# Tuning a helical minibinder against an archaeal NifU family protein

A lone tyrosine among acidic side chains marks this largely helical site on an archaeal SUF system NifU family Fe-S cluster assembly protein. All structures and effects here come from computation, with nothing measured at the bench.

Target sequence: MSEQDQLTEEQEIYKENIIDHYKNPHNKCKLKNSTHTEKGINPMCGDHIVIYLHVTNDTITDVSFEGDGCAISQASISLLTDAIKGKKVTDALKLTESDIYELLGIPISHTRRKCALLSLTTLKKALE

Starting binder, 85 residues: GEESEEERRRRAVERVYRAFLRSMVIILLRAKRDPEFREEALRLLERILRIMLEAAREAGADEESYQRIRRLYERVRRRIEELMQ

Predicted complex (target, then binder):
């Protein structure tokens, strides 16, 4: 999971949080009344997610996901769904790669970028 | 199998720790982004610590569990204080 052998004390806290979101994810369920549904797949790691959104008047009023994969991909979508619940679609579309790395808090190697960003790319496709 | 009282207590204490961890991460990340929040963040850390220690006591936490909670608080507090320098 960690890309470095030596994390700072702060980064160890973020790593612990990633493990927690992996084992005890937020918003992991099917959403019956979704207005937007999008699948995302990262074949290199076998990661897959489905994002469900309920959007009313440019507001993401509810969000959930299903999926399986590595700890980074699953924690990323769990954290992202917490961050976008109640947010405007226009603001969610402004989220960047850097915002996802900030949510995770630990360094993400080049080879792990697709795992980390599967959540964001899938969200943006869902909102297109 | 039925869950023993000890197992139930252990899970309850772990739930308290997980809630505390998530609160600490949220506050720390916000404090990193927003210098104006940092003084409030320190006050919030102390308030949440008191709440979580009480919840841990009610859940039957042992001394090691209290120390785990306090160590997390100390690490987050120290980092925010460093950001304020």

The binder's first helix lies across target E10, Y14, E16, N17 and D20, while its third reaches E9, E10, I13 and E16. Every replacement is in the binder, and each candidate is built on and compared with the best design so far.

## Candidate 1: R68M

R68, on helix 3, forms a salt bridge with target E16. With methionine there, predicted binding is essentially unchanged. M68 makes no lasting target contact, so the bridge seems dispensable. The starting design stays.

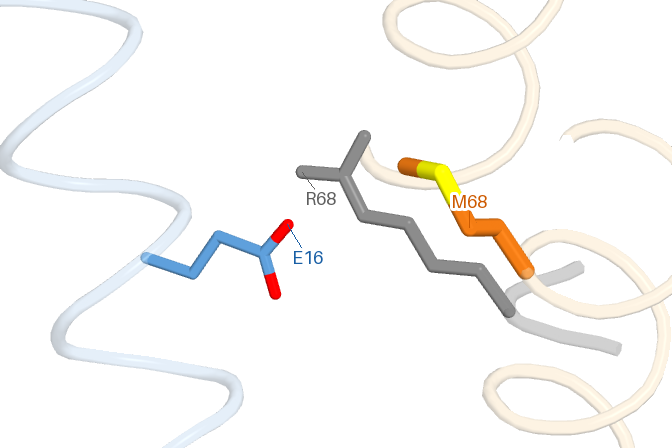
R68M near target E16, with the old side chain gray, the new one orange and target residues blue. Here and below, any dashes link polar atoms that lie close in one sampled model; the description keeps to bonds found in a majority of the models.

## Candidate 2: R18N

On helix 1, R18 rests against target D20 and N24, forming a salt bridge to the first and a hydrogen bond to the second. Asparagine scores far below the start and is dropped. No reliable binding mode emerges, leaving the cause uncertain.

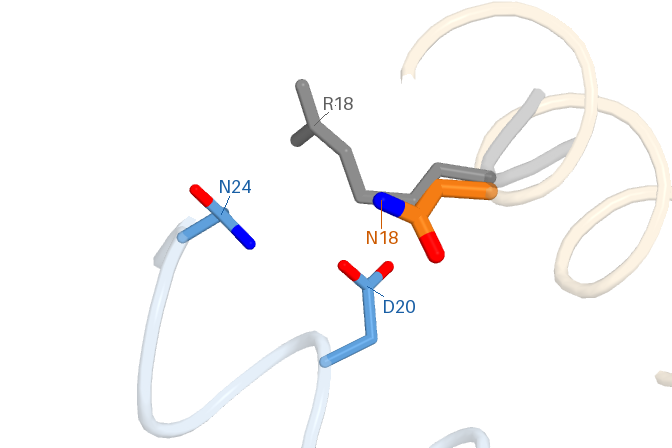
R18N overlaid on the earlier pose, beside target D20 and N24.

## Candidate 3: R18H

Histidine now replaces the same arginine at target D20 and N24. Predicted binding is about unchanged, so R18 stays. H18 touches and hydrogen-bonds to both partners, while binder L21 gains target D20 and binder R75 bridges to target E16. These contacts may offset the lost charge pair.

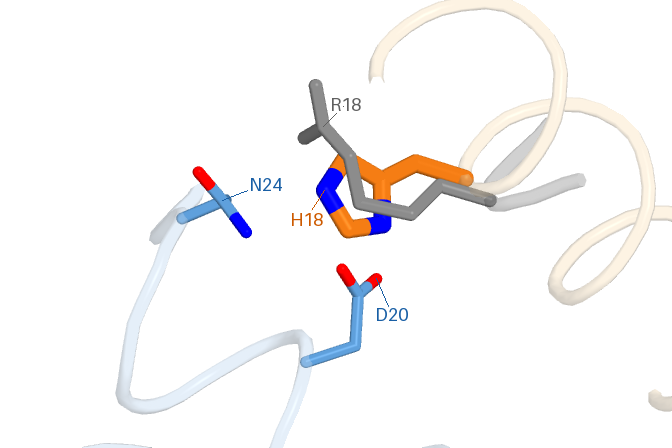
R18H with target D20 and N24.

## Candidate 4: R22D, V25A, M52F

Binder R22 pairs with target D20 and hydrogen-bonds to H26 and the N24 backbone. Binder V25 sits against target Y14 and N17, while M52, on helix 2, has no steady contact.

The trio scores below the start and is discarded, with its placement uncertain. Aspartate might repel target D20 and alanine might leave a gap, but neither effect is isolated.

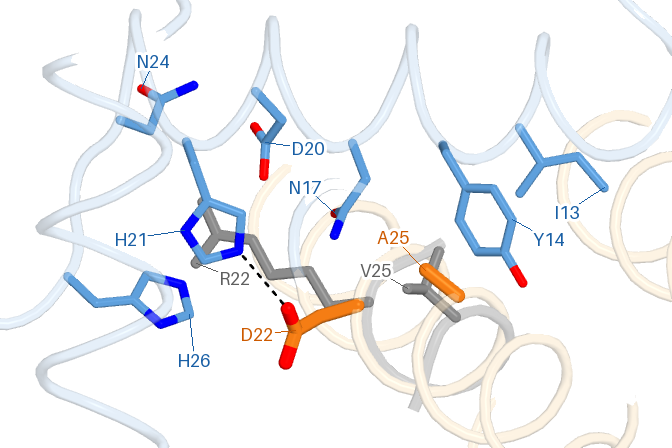
R22D and V25A amid target residues including Y14, N17, D20 and H26.

## Candidate 5: R18L, R22L, L72F

Both arginines pair with target D20, and L72 on helix 3 touches target I13. Predicted binding is sharply reduced, and none of the replacements is kept. No dependable pose is found. Leucines cannot hydrogen-bond to this polar patch through their side chains, though the bulkier F72 could also be responsible.

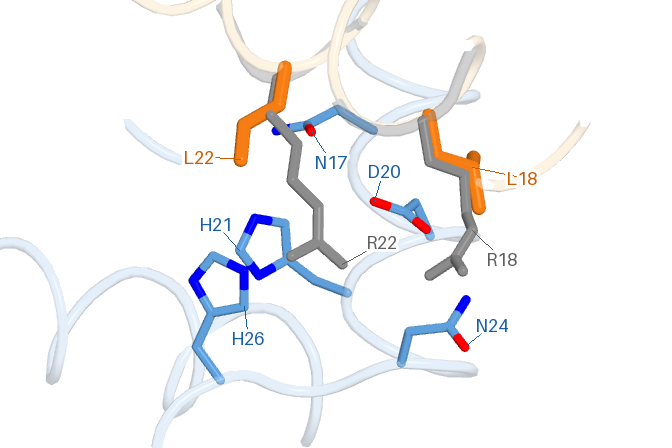
R18L and R22L overlaid on the earlier pose, near target D20, N24 and H26.

## Candidate 6: R18S

Serine takes the place of the arginine spanning target D20 and N24. It scores above the start and becomes the best design so far.

S18 hydrogen-bonds to target D20 alone. As with histidine, binder L21 gains target D20 and R75 gains target E16, so a short side chain may let the helices settle closer. That cannot be the whole story: these contacts don't explain why serine beats histidine, or why asparagine, also small and polar, fares so poorly.

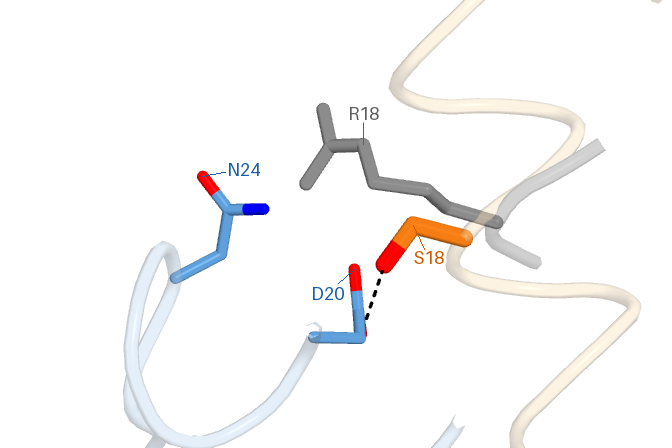
R18S beside target D20 and N24.

## Candidate 7: Y17H

Binder Y17 lies against target E16 and hydrogen-bonds to it. Histidine greatly reduces predicted binding, so tyrosine stays. The complex cannot be placed with confidence; perhaps the shorter ring fails to reach the carboxylate as tyrosine's hydroxyl does.

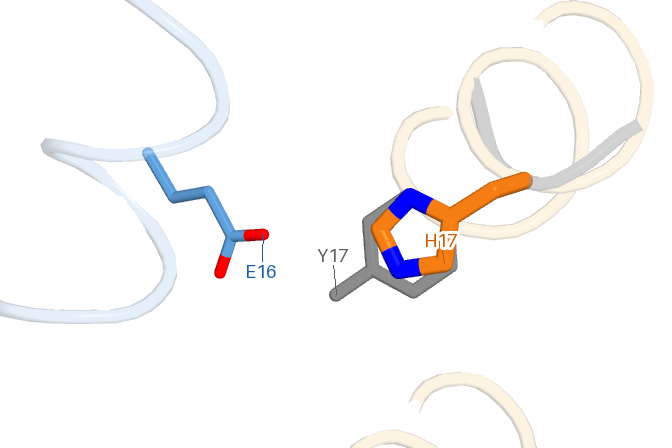
Y17H overlaid on the earlier pose, next to target E16.

## Candidate 8: L28Q, L29F, L72V

Binder L28 and L29 both cover target Y14, with L28 also touching E10. Binder L72 only grazes target I13. This combination scores below the best design so far and is set aside.

The binder shifts. Q28 hydrogen-bonds to target Y14, V72 meets I13, and F29 moves onto A83, L95, D99 and L103. Binder K32 picks up target E102 and stops nestling against E10, while Y17 and L21 lose some packing. The new contacts apparently fail to repay the disturbance, though no single replacement can be blamed.

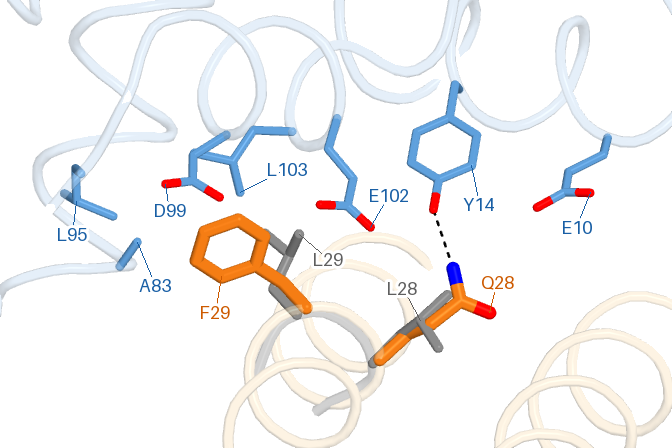
L28Q and L29F with the old binder overlaid on the new pose, near target Y14, A83, L95 and L103.

## Candidate 9: F37W

F37, on helix 2, makes no steady contact with the target. Predicted binding is effectively unchanged with tryptophan, which likewise stays clear of the interface, the likely reason it matters little. F37 is retained.

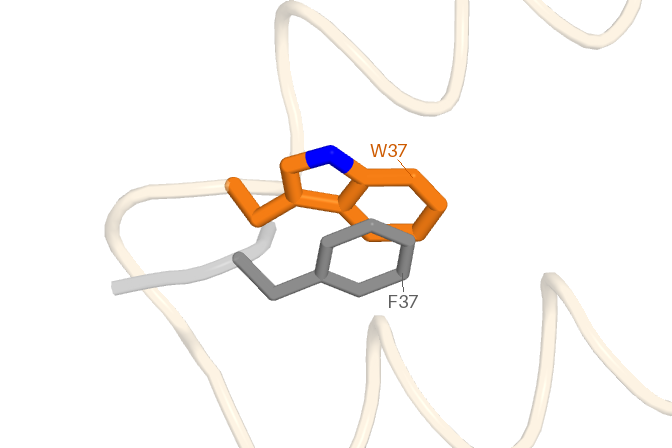
F37W, with no target residue close enough to draw.

## Candidate 10: Y17M, R22Y, R75E

Binder Y17 and R75 both engage target E16, and R75 also leans on I13. Binder R22 contacts target D20, H21, N24 and H26.

The result scores far below the best design so far, lacks a credible pose and is dropped. Methionine removes a hydrogen-bond donor and glutamate brings like charges together, so target E16 may be left unsatisfied. The role of Y22 cannot be separated out.

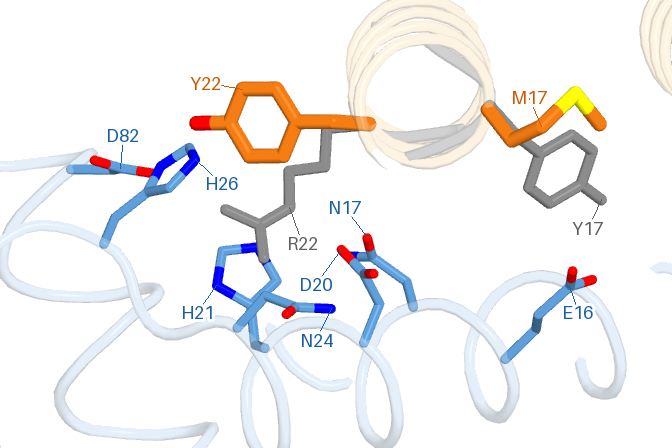
Y17M and R22Y overlaid on the earlier pose, near target E16, D20, H21 and H26.

## Candidate 11: L28K, K32R, R75Y

Binder L28 touches target E10 and Y14, K32 pairs with E10, and R75 spans I13 and E16. Predicted binding is heavily reduced, and the set is rejected. With no trustworthy pose, one can only suspect the charge placed beside target Y14 or the lost bridge to E16.

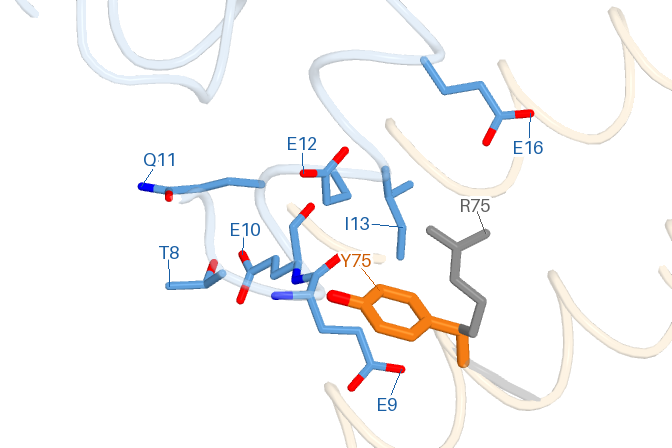
R75Y overlaid on the earlier pose, near target E9, I13 and E16.

## Candidate 12: V25I

Binder V25, nestled against target Y14 and N17, grows by one carbon. Isoleucine scores below valine, which stays.

I25 adds target I13, as does binder V76, and R75 gains a bridge to target E9. However, binder Y17, L21 and L28 lose packing against target E16, N17 and Y14 respectively. The extra bulk probably props its neighbours away from the surface.

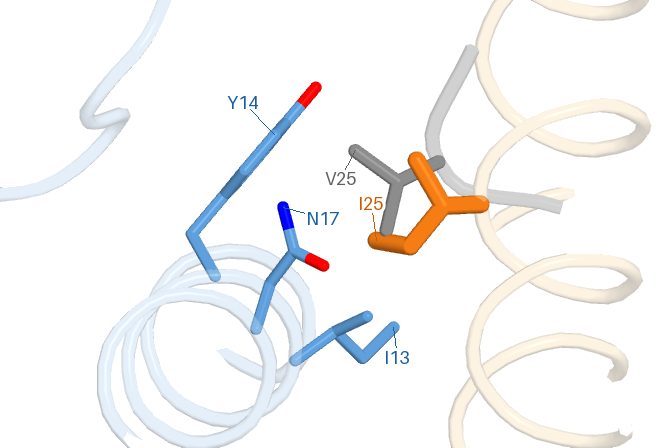
V25I against target I13, Y14 and N17.

## Candidate 13: A19Q, L29M, R77K

Of these binder residues, only L29 steadily touches the target, at Y14. Predicted binding is improved, and all three replacements are carried forward.

M29 still rests on target Y14, while Q19 and K77 stay off the interface. Flexible methionine may fit the ring better, but the contacts show no clear cause and the credit belongs to the group.

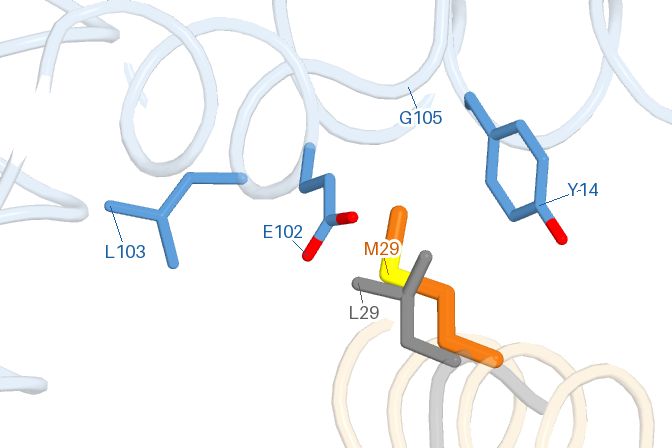
L29M near target Y14, E102, L103 and G105.

## Candidate 14: R22N

Binder R22 bridges to target D20, touches H21, and hydrogen-bonds to H26 and the N24 backbone. Asparagine scores above it, giving a new best design so far.

N22 makes just a hydrogen bond to target H21. A compact, neutral partner may cost less to hold in place than a long arginine. Aspartate, leucine and tyrosine appeared here only alongside other replacements, so they offer no clean comparison.

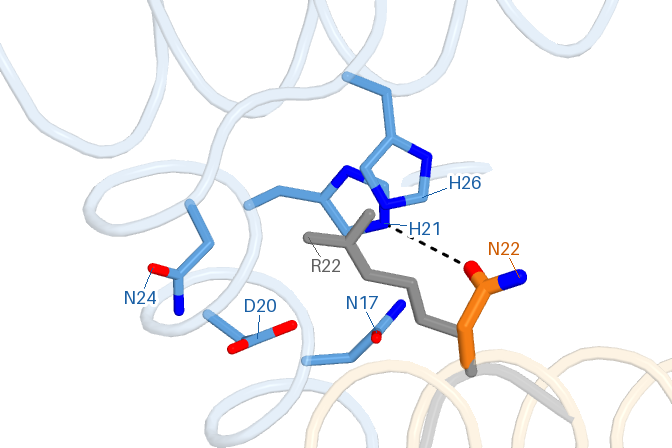
R22N among target N17, D20, H21, N24 and H26.

## Candidate 15: R75N

Binder R75 lies over target I13 and forms a salt bridge with E16. Predicted binding is reduced with asparagine, so arginine remains.

N75 hardly reaches target I13. Binder R68 takes over the bridge to E16 without rescuing the design, suggesting that R75 is valuable for its long nonpolar stem as well as its charge.

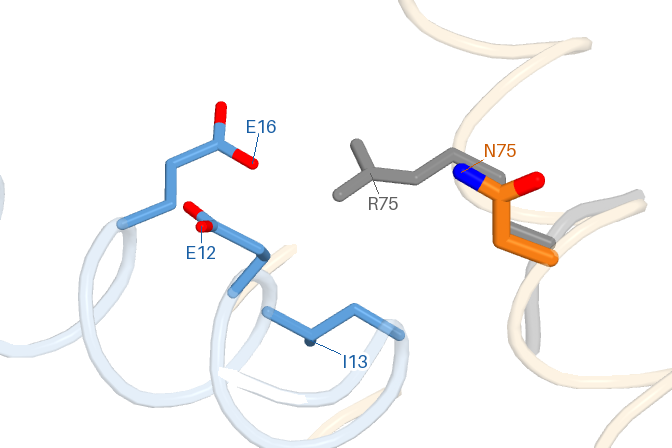
R75N near target E12, I13 and E16.

## Candidate 16: L21F

Binder L21 fits against target E16, N17 and D20. Phenylalanine scores far below the best design so far and is not kept.

F21 trades target D20 for I13. Binder N22 gains a hydrogen bond to target N17 and R79 a bridge to E9, but binder Y17 loses its hydrogen bond to target E16. The rigid ring seems to disrupt that bond, whose importance would also fit the Y17H result.

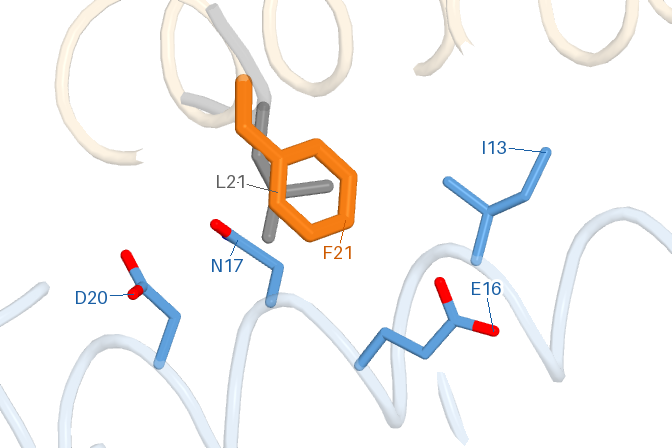
L21F against target I13, E16, N17 and D20.

## Candidate 17: E64A

E64, on helix 3, has no persistent target contact. Alanine leaves predicted binding about unchanged, probably because it too stays away from the target. E64 is retained.

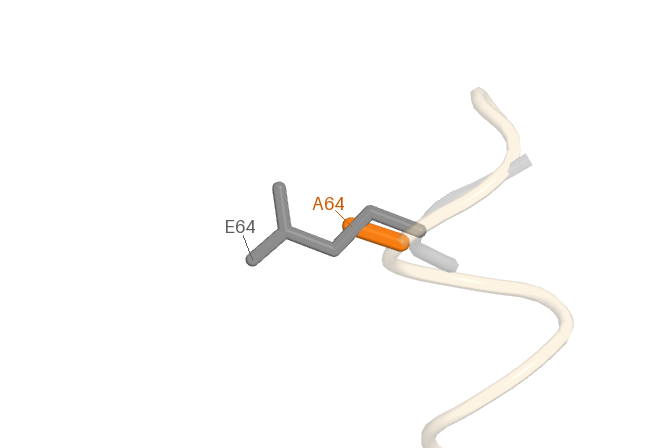
E64A, with no target residue near enough to show.

## What this target wants

The best design overall is candidate 14, carrying R18S, A19Q, R22N, L29M and R77K. It scores far above the start, with a confidently predicted interface.

Final binder: GEESEEERRRRAVERVYSQFLNSMVIILMRAKRDPEFREEALRLLERILRIMLEAAREAGADEESYQRIRRLYERVKRRIEELMQ

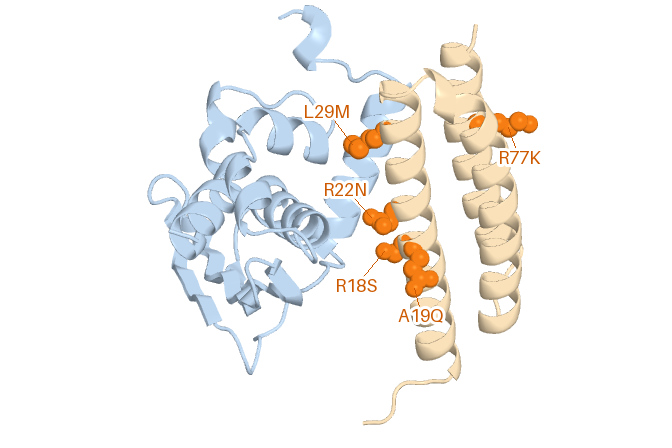
The final complex, with the target pale blue, the binder pale orange and side chains that differ from the start as orange spheres.

The predictions favor a snug nonpolar strip on binder helix 1: L21 against target E16, N17 and D20, then V25, L28 and M29 around target Y14. Extra bulk at 21 or 25 is best avoided, as it appears to cost neighbouring contacts.

Target E16 is best served in the models by a tyrosine hydrogen bond from binder position 17 and an arginine at 75 that also covers target I13. Binder K32 and R79 pair with target E10, and R78 with E9, although none of these three was tested alone.

Near target D20 and H21, the predictions prefer small hydrogen-bonding side chains to arginines, specifically serine at binder 18 and asparagine at 22. Identity matters, since asparagine at 18 is strongly disfavored. The replacements tried at 37, 64 and 68 make little computed difference. Overall, the modelled site rewards a close fit more than a larger number of contacts.